The target was a bacterial Late embryogenesis abundant protein LEA-2 subgroup domain-containing protein.

Target sequence: MFFSNVLCQDDFLKIECTVSPRSILQGNDGLLKIKIDVRSGIKISANPEFMIRLDENESLSFSKIFFAGSELNLPTTQEKEGIFLDPQKEIEVPFKLNESALIGSLTVSGEVIFTMLFQDNWSVKTTQKFTANFFSRRNYKIKKK

Starting minibinder: NSLEEEAERLVAEVERLIEYVKKTEYSPEAEEIEEQFEQAKRAANEKPGFDLEFYIFALKLFIQMLEDLQ

Modelled complex:
């Protein structure tokens, strides 16, 4: 799968996910980037309600499968009503492409769980699935058995 | 007017899905969605100048989330 995850068709919510770099040698680090775009008038609560759950994948290593927002360096803004995600910045989750990873097109996938605060002081908690593609390259510096 | 009609249709659909889930398997996740739906309905009924476009978006999310549980 090549495209970033697009789960919502409305102009109100869009989730964009990428992996950087897009081509990674086995054994090297990668970075999952998630941008949550919301229409003006919607804010996303940062802590404690923001969470990411990563799907397990034998080719990938994450430090945790489940991250609370306090365990992420969330890009936030401080407002009178609380601490919210900065909609102009990406959430970053580091990972390692295992030395034993499959070669070729791979995905990083999971769910983001978050609360949207609407104008008029009401909210919705939602879970949105994401998938981001990248390419795993053979690392000829790794000794095979 | 057309936004009001769309909101009414979506409310009915959320109510139908909640009723179905209650007859089959009423999970903690479904209960949480129902609570949020009831909160949204109260806000729509109680607040002057309530924005129907945001309400319609939230109703569509409730439908998606309820369908994802099935």
């Amino acid at each position: 799968m090549f495209f970033s995850n697009v789960l919502c068709q409305d102009d109100f919510l869009k989730i964009e996910c990428t992996v950087s770099p897009r081509s990674i040698l086995q054994g090297n680090d990668g970075l999952l980037k998630i941008k949550i775009d919301v229409r003006s008038g919607i804010k996303i609560s940062a802590n404690p309600e923001f969470m990411i759950r990563l799907d397990e994948n034998e080719s990938l290593s994450f430090s945790k499968i489940f991250f609370a927002g306090s365990e992420l360096n969330l890009p936030t803004t401080q407002e009178k009503e609380g601490i919210f995600l900065d909609p102009q910045k990406e959430i970053e989750v580091p990972f390692k492409l295992n030395e034993s990873a499959l070669i070729g097109s791979l995905t990083v996938s999971g769910e983001v769980i978050f609360t949207m605060l609407f104008q008029d002081n009401w909210s919705v908690k939602t879970t949105q699935k994401f998938t981001a593609n990248f390419f795993s390259r053979r690392n000829y510096k790794i000794k095979k058995k | 007017n057309s936004l009001e009609e769309e909101a009414e249709r979506l409310v009915a659909e959320v109510e139908r899905l909640i009723e179905y889930v209650k007859k089959t398997e009423y999970s903690p996740e479904a209960e949480e969605i129902e609570e949020q739906f009831e909160q949204a309905k109260r806000a729509a009924n109680e607040k002057p100048g309530f924005d129907l476009e945001f309400y319609i978006f939230a109703l569509k999310l409730f439908i998606q989330m309820l369908e994802d549980l099935q």

All structures here were computer models of the binder with its target, so every outcome is a prediction rather than a measurement.

## Candidate 1: E53->L and F57->M

Both substitutions fell in the binder's third helix. E53 formed a salt bridge with target R39, while F57 lay against target F12, L13, I42, M116 and F118.

The candidate was predicted to bind worse, and the starting design remained the parent. L53 found no stable partner, and M57 reached only target D11 and F12. Binder E32 also lost its salt bridge to target K125. Weaker charge pairing or poorer coverage of the hydrophobic patch could each have been responsible.

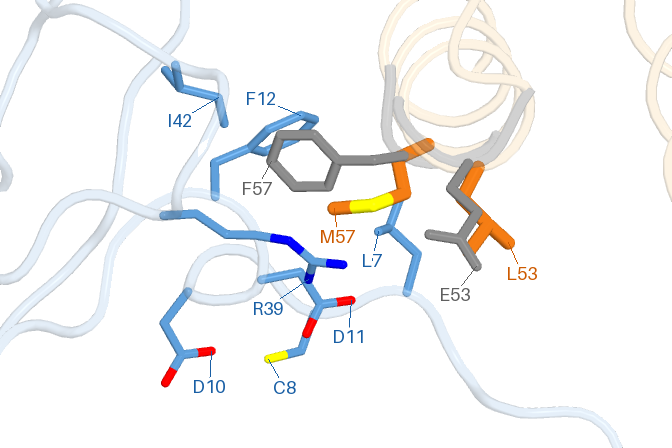
E53->L and F57->M near target F12, R39 and I42, with old side chains in gray, new ones in orange and target residues in blue. Here and below, any dashes link polar atoms that lie close in one sampled model; some don't hold up in repeat predictions, and the text doesn't count them.

## Candidate 2: E31->I

E31, in the binder's second helix, had no lasting contact with the target.

Isoleucine ranked about level with the parent and was not kept. It stayed clear of the target too, which probably explains why removing the charge mattered so little.

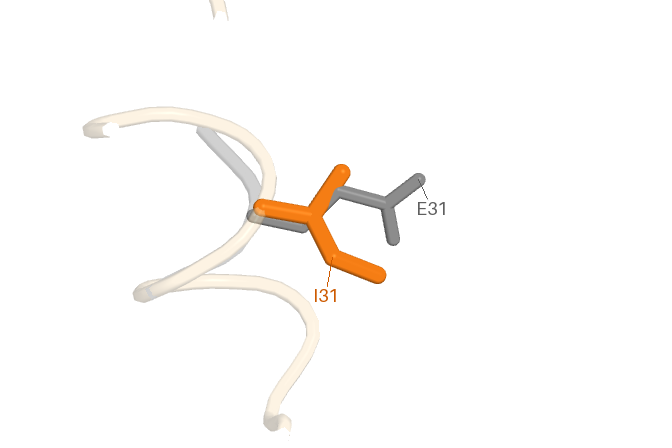
E31->I, with no target residue close enough to draw.

## Candidate 3: Q36->F and A43->L

In the second helix, Q36 rested against target V124 and K125 and hydrogen-bonded to the K125 backbone. A43 touched target W122.

This pair ranked far lower and was discarded. The model could not place the binder with confidence, leaving no contacts to interpret. A phenylalanine side chain cannot supply glutamine's hydrogen bond, but this candidate alone could not separate the two substitutions.

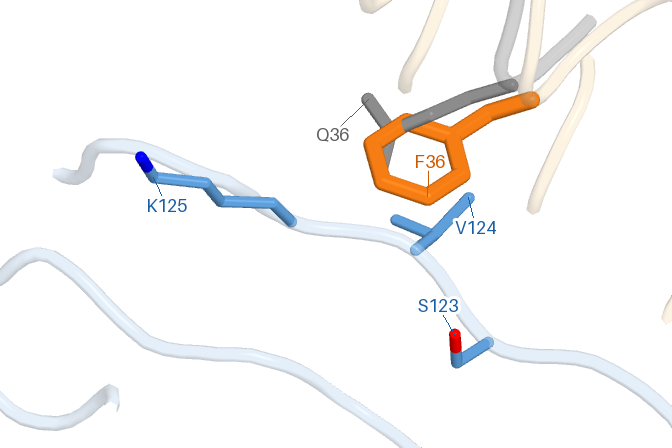
Q36->F beside target S123, V124 and K125.

## Candidate 4: A43->H

Histidine replaced the small binder alanine that met target W122.

The substitution was predicted to be harmless but no improvement, so the parent stood. H43 stayed against W122 and added a hydrogen bond to the target D120 backbone, while binder F54 lost touch with target Q119. The new bond may only have repaid the cost of taking a polar group out of water.

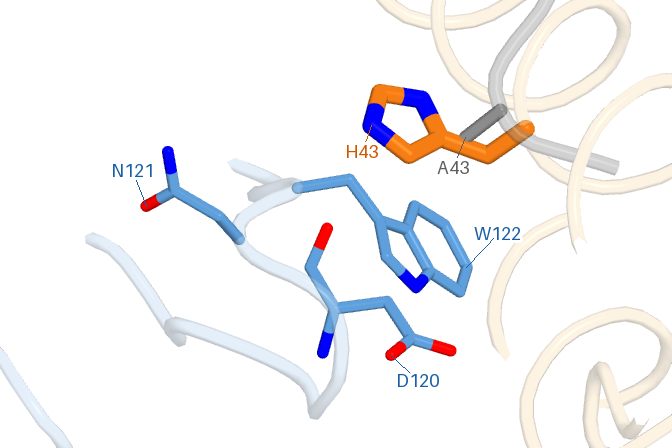
A43->H with target D120, N121 and W122.

## Candidate 5: Q70->A

Q70, at the binder's C-terminus, made no persistent target contact.

The ranking was essentially unchanged, and alanine was not adopted. A70 was equally uninvolved. Binder F54 again left target Q119, suggesting that this contact counted for little.

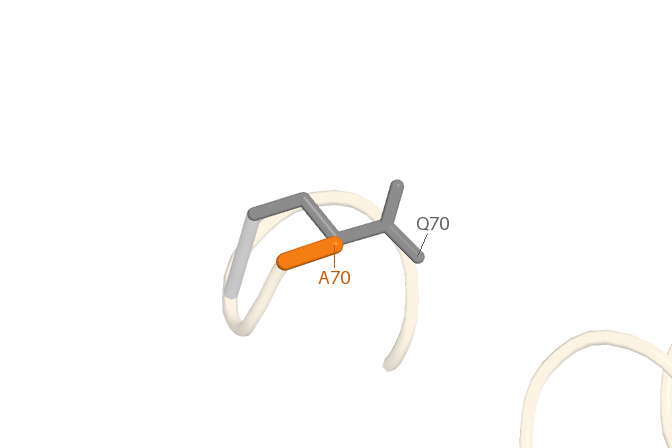
Q70->A, with no target residue within drawing range.

## Candidate 6: A43->L

Leucine now went in alone at binder position 43, where alanine touched target W122.

This candidate outperformed the parent in silico and took its place. L43 packed against W122, binder K47 gained a salt bridge to target D120, and the contact between binder F54 and target Q119 dropped away. A larger nonpolar side chain probably covered the tryptophan ring better than alanine or the more polar histidine. The result also pointed to Q36->F, alone or in combination, as the problem in candidate 3.

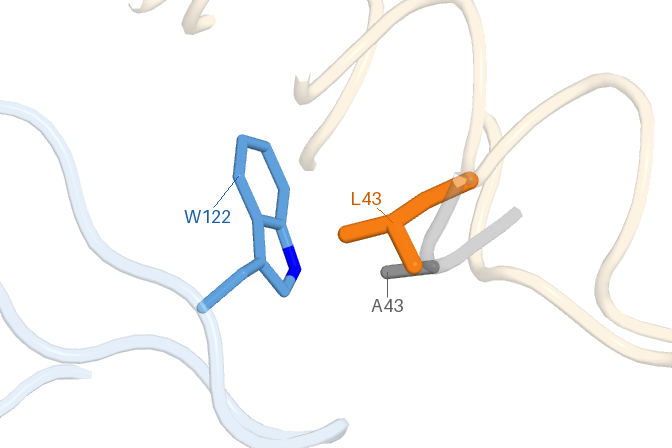
A43->L next to target W122.

## Candidate 7: E6->Y and Q36->Y

E6, in the first helix, had no regular target partner. Q36 contacted target V124 and K125, including the hydrogen bond to the K125 backbone.

Together the tyrosines were predicted to bind far worse, and neither was retained. Y6 stayed off the target, and Y36 preserved glutamine's contacts. Binder E32 lost its salt bridge to target K125, although binder Q39 and F54 gained contacts with target W122 and R39, respectively. The bulky ring at 36 may have disturbed the charge pair, but the contacts did not fully explain so large a drop.

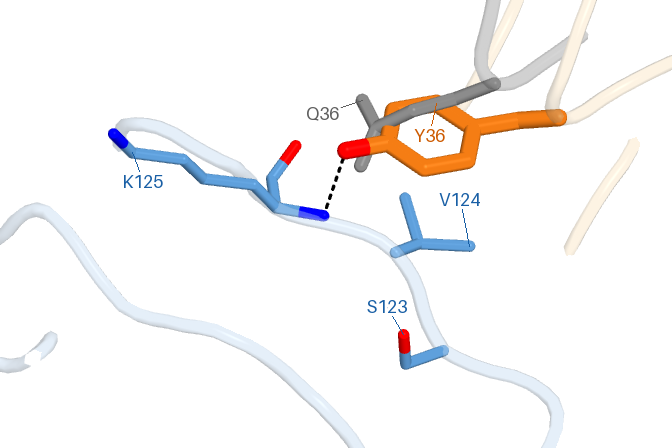
Q36->Y alongside target S123, V124 and K125.

## Candidate 8: F62->W

F62, in the binder's third helix, leaned on target V124.

Tryptophan performed much like the parent in silico and was set aside. Its larger ring reached target W122 as well as V124, and binder F54 picked up target R39. There appeared to be room for the extra bulk, but no clear reward.

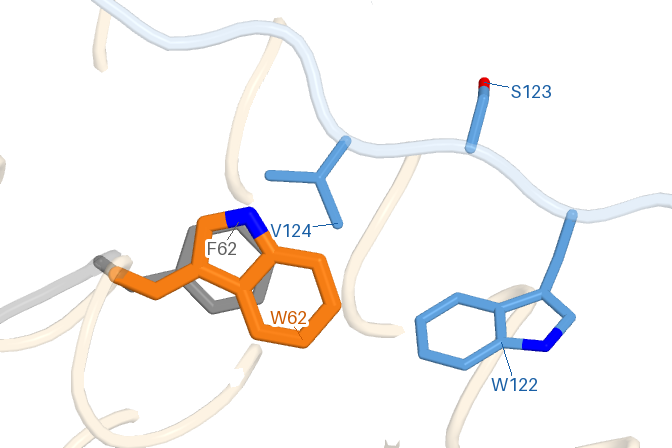
F62->W near target W122, S123 and V124.

## Candidate 9: F50->Y and Y55->K

F50, in the loop between the second and third helices, packed against target D120 and W122. Y55, in the third helix, only grazed W122.

The pair was expected to hurt badly, so the parent stayed. Y50 held W122 but lost D120, and K55 made no steady contact. Binder K47 lost its salt bridge to D120 and binder Q36 slipped off target V124, though binder L61 gained target M116. Either the added hydroxyl or the loss of an aromatic residue at 55 might have unsettled the loop.

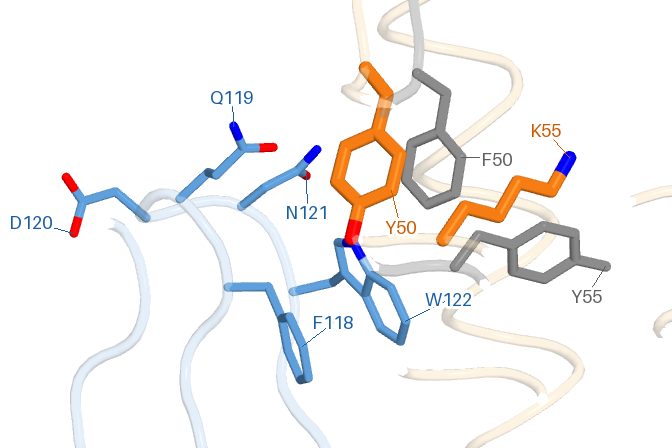
F50->Y and Y55->K with target F118, D120 and W122.

## Candidate 10: Q36->E and M65->T

Q36 lay along target V124 and K125, bonded to the K125 backbone. M65, late in the third helix, touched target T126.

These substitutions were predicted to be roughly neutral and were not carried forward. E36 reproduced glutamine's contacts, plausibly because the two are so similar in shape. The shorter T65 no longer reached T126, while binder F54 regained target Q119. The T126 contact seemed dispensable, unless a gain elsewhere masked its loss.

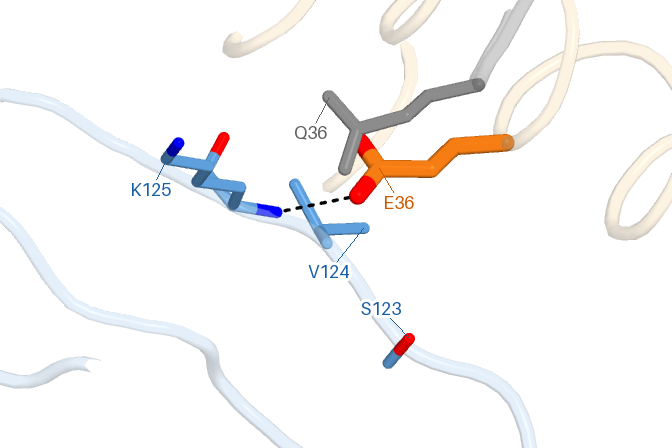
Q36->E beside target S123, V124 and K125.

## Candidate 11: F54->A and F62->W

In the third helix, F54 sat against target F12, I42 and F118, and F62 against target V124.

The combination was predicted to bind better and became the parent, with L43 still in place. A54 gave up I42 but kept F12 and F118 and gained target W122. W62 spanned W122 and V124. Binder Q39 also settled against W122 and hydrogen-bonded to the target N121 backbone.

Because F62->W alone had made little difference, the gain likely came from F54->A or from the two acting together. Removing a large ring may have let the helices seat more snugly around W122.

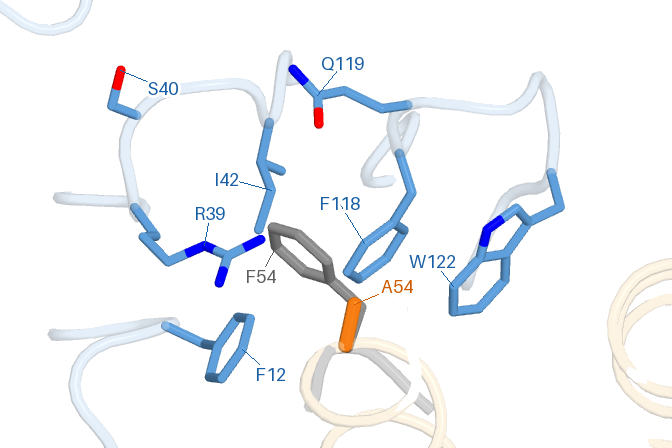
F54->A among target F12, I42, F118 and W122.

## Candidate 12: A58->G

A58, in the middle of the third helix, pressed its methyl group against target W122.

Glycine ranked about the same, leaving the parent in place. G58 only brushed target W122 and V124, and binder Q39 and A54 both came off W122. A new hydrogen bond from the binder D51 backbone to target D120 may have offset the looser packing.

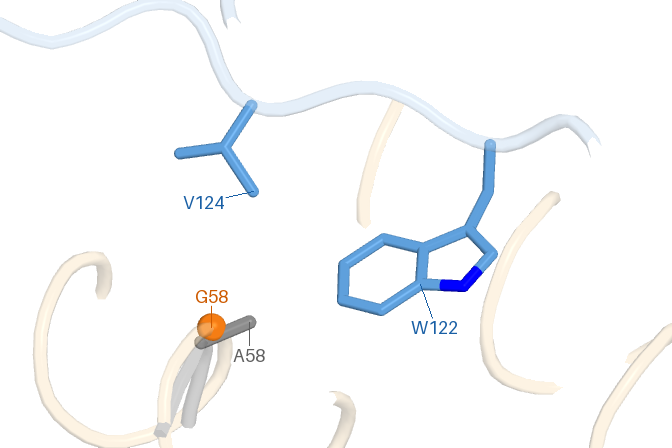
A58->G with target W122 and V124.

## Candidate 13: A58->R

The same binder alanine facing target W122 was exchanged for arginine.

This candidate underperformed severely in silico and was dropped. No reliable bound arrangement emerged. Since both alanine and glycine fitted here, a long, charged side chain probably had no room in this tight, largely nonpolar spot.

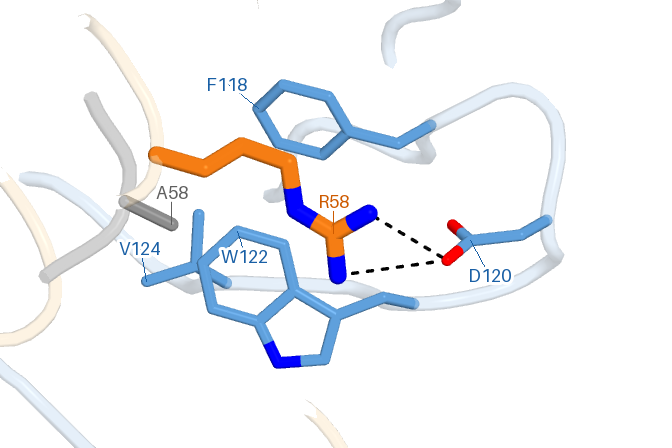
A58->R near target F118, D120, W122 and V124.

## Candidate 14: A58->G and Q70->L

Glycine again replaced A58, which touched target W122, this time with leucine replacing the noncontacting terminal Q70.

No real change in binding was predicted, and the parent was retained. L70 stayed away from the target, while the losses at W122 and the new bond to D120 repeated those of candidate 12. Binder L61 and M65 added contacts with target V124 and K125, respectively, apparently to little effect.

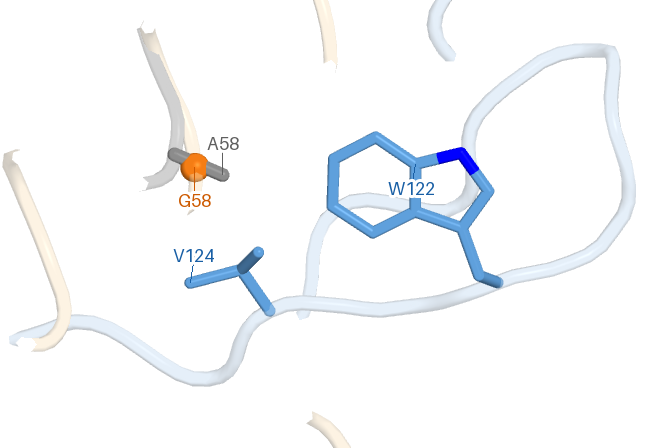
A58->G next to target W122 and V124.

## Candidate 15: F57->M

In the parent's third helix, F57 covered target F12, L13, M116 and F118.

Methionine was predicted to be harmful and was not kept. M57 lost L13 while holding the others, and binder A54 lost target F12. A broad, rigid ring likely filled this hydrophobic patch better than a flexible chain. That suggested F57->M had also contributed to the drop in candidate 1.

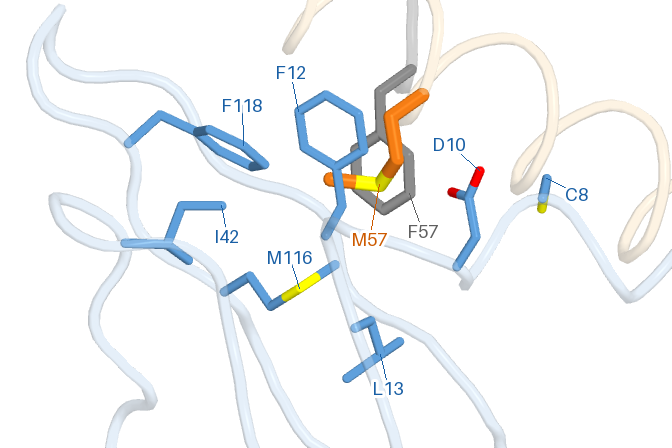
F57->M against target F12, L13, M116 and F118.

## Candidate 16: Q36->H and F50->P

Binder Q36 packed against target V124 and K125 and bonded to the K125 backbone. In the binder's loop, F50 contacted target D120 and W122.

The candidate ranked far below the parent and was rejected. H36 merely skimmed target S123, and P50 had no stable contact. Binder Q39 lost its hold on target N121 and W122, and binder K47 stopped packing against D120. Histidine may have fitted poorly along the strand, and proline may have reshaped the loop, but their effects could not be separated.

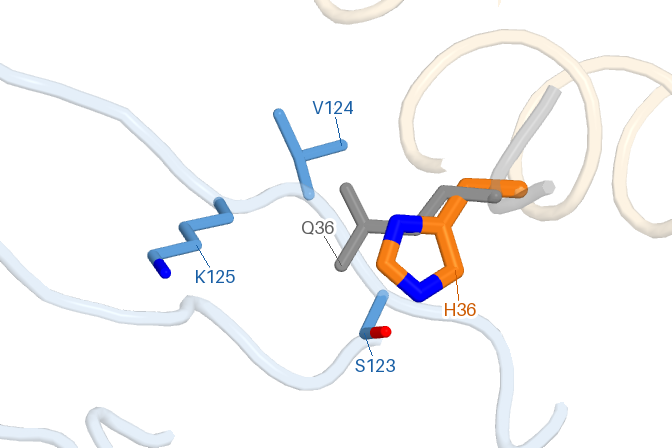
Q36->H near target S123, V124 and K125.

## What the predictions favor

The best design was candidate 11, carrying A43->L, F54->A and F62->W. It ranked far higher than the start, with a confidently modelled interface.

Final minibinder: NSLEEEAERLVAEVERLIEYVKKTEYSPEAEEIEEQFEQAKRLANEKPGFDLEAYIFALKLWIQMLEDLQ

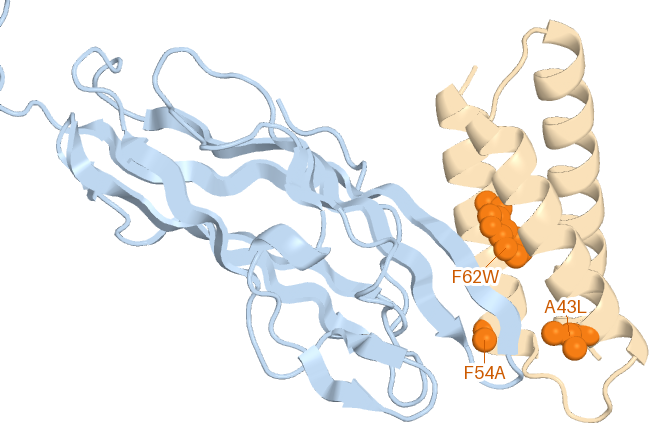
The final complex, with the target in pale blue, the binder in pale orange and side chains that differ from the start as orange spheres.

The predictions favored a mostly nonpolar cradle around target W122, formed by binder Q39, A40, L43, F50, A54, A58 and W62. Position 43 did best with leucine, and 58 needed to stay small. Alanine at 54 helped when paired with tryptophan at 62, where either aromatic residue had been acceptable. Next door, the hydrophobic patch of target F12, L13, M116 and F118 preferred phenylalanine at binder position 57.

Polar contacts framed this core. Binder E32 paired with target K125, binder K47 with target D120, and binder Q39 bonded to the target N121 backbone. Position 36 accommodated glutamine or glutamate against the K125 backbone. Substitutions at 31 and 70, away from the interface, offered nothing.

The models argued against arginine at 58 and methionine at 57. Rings at 36 and replacements for F50 also looked risky, though they were only ever tried alongside another substitution.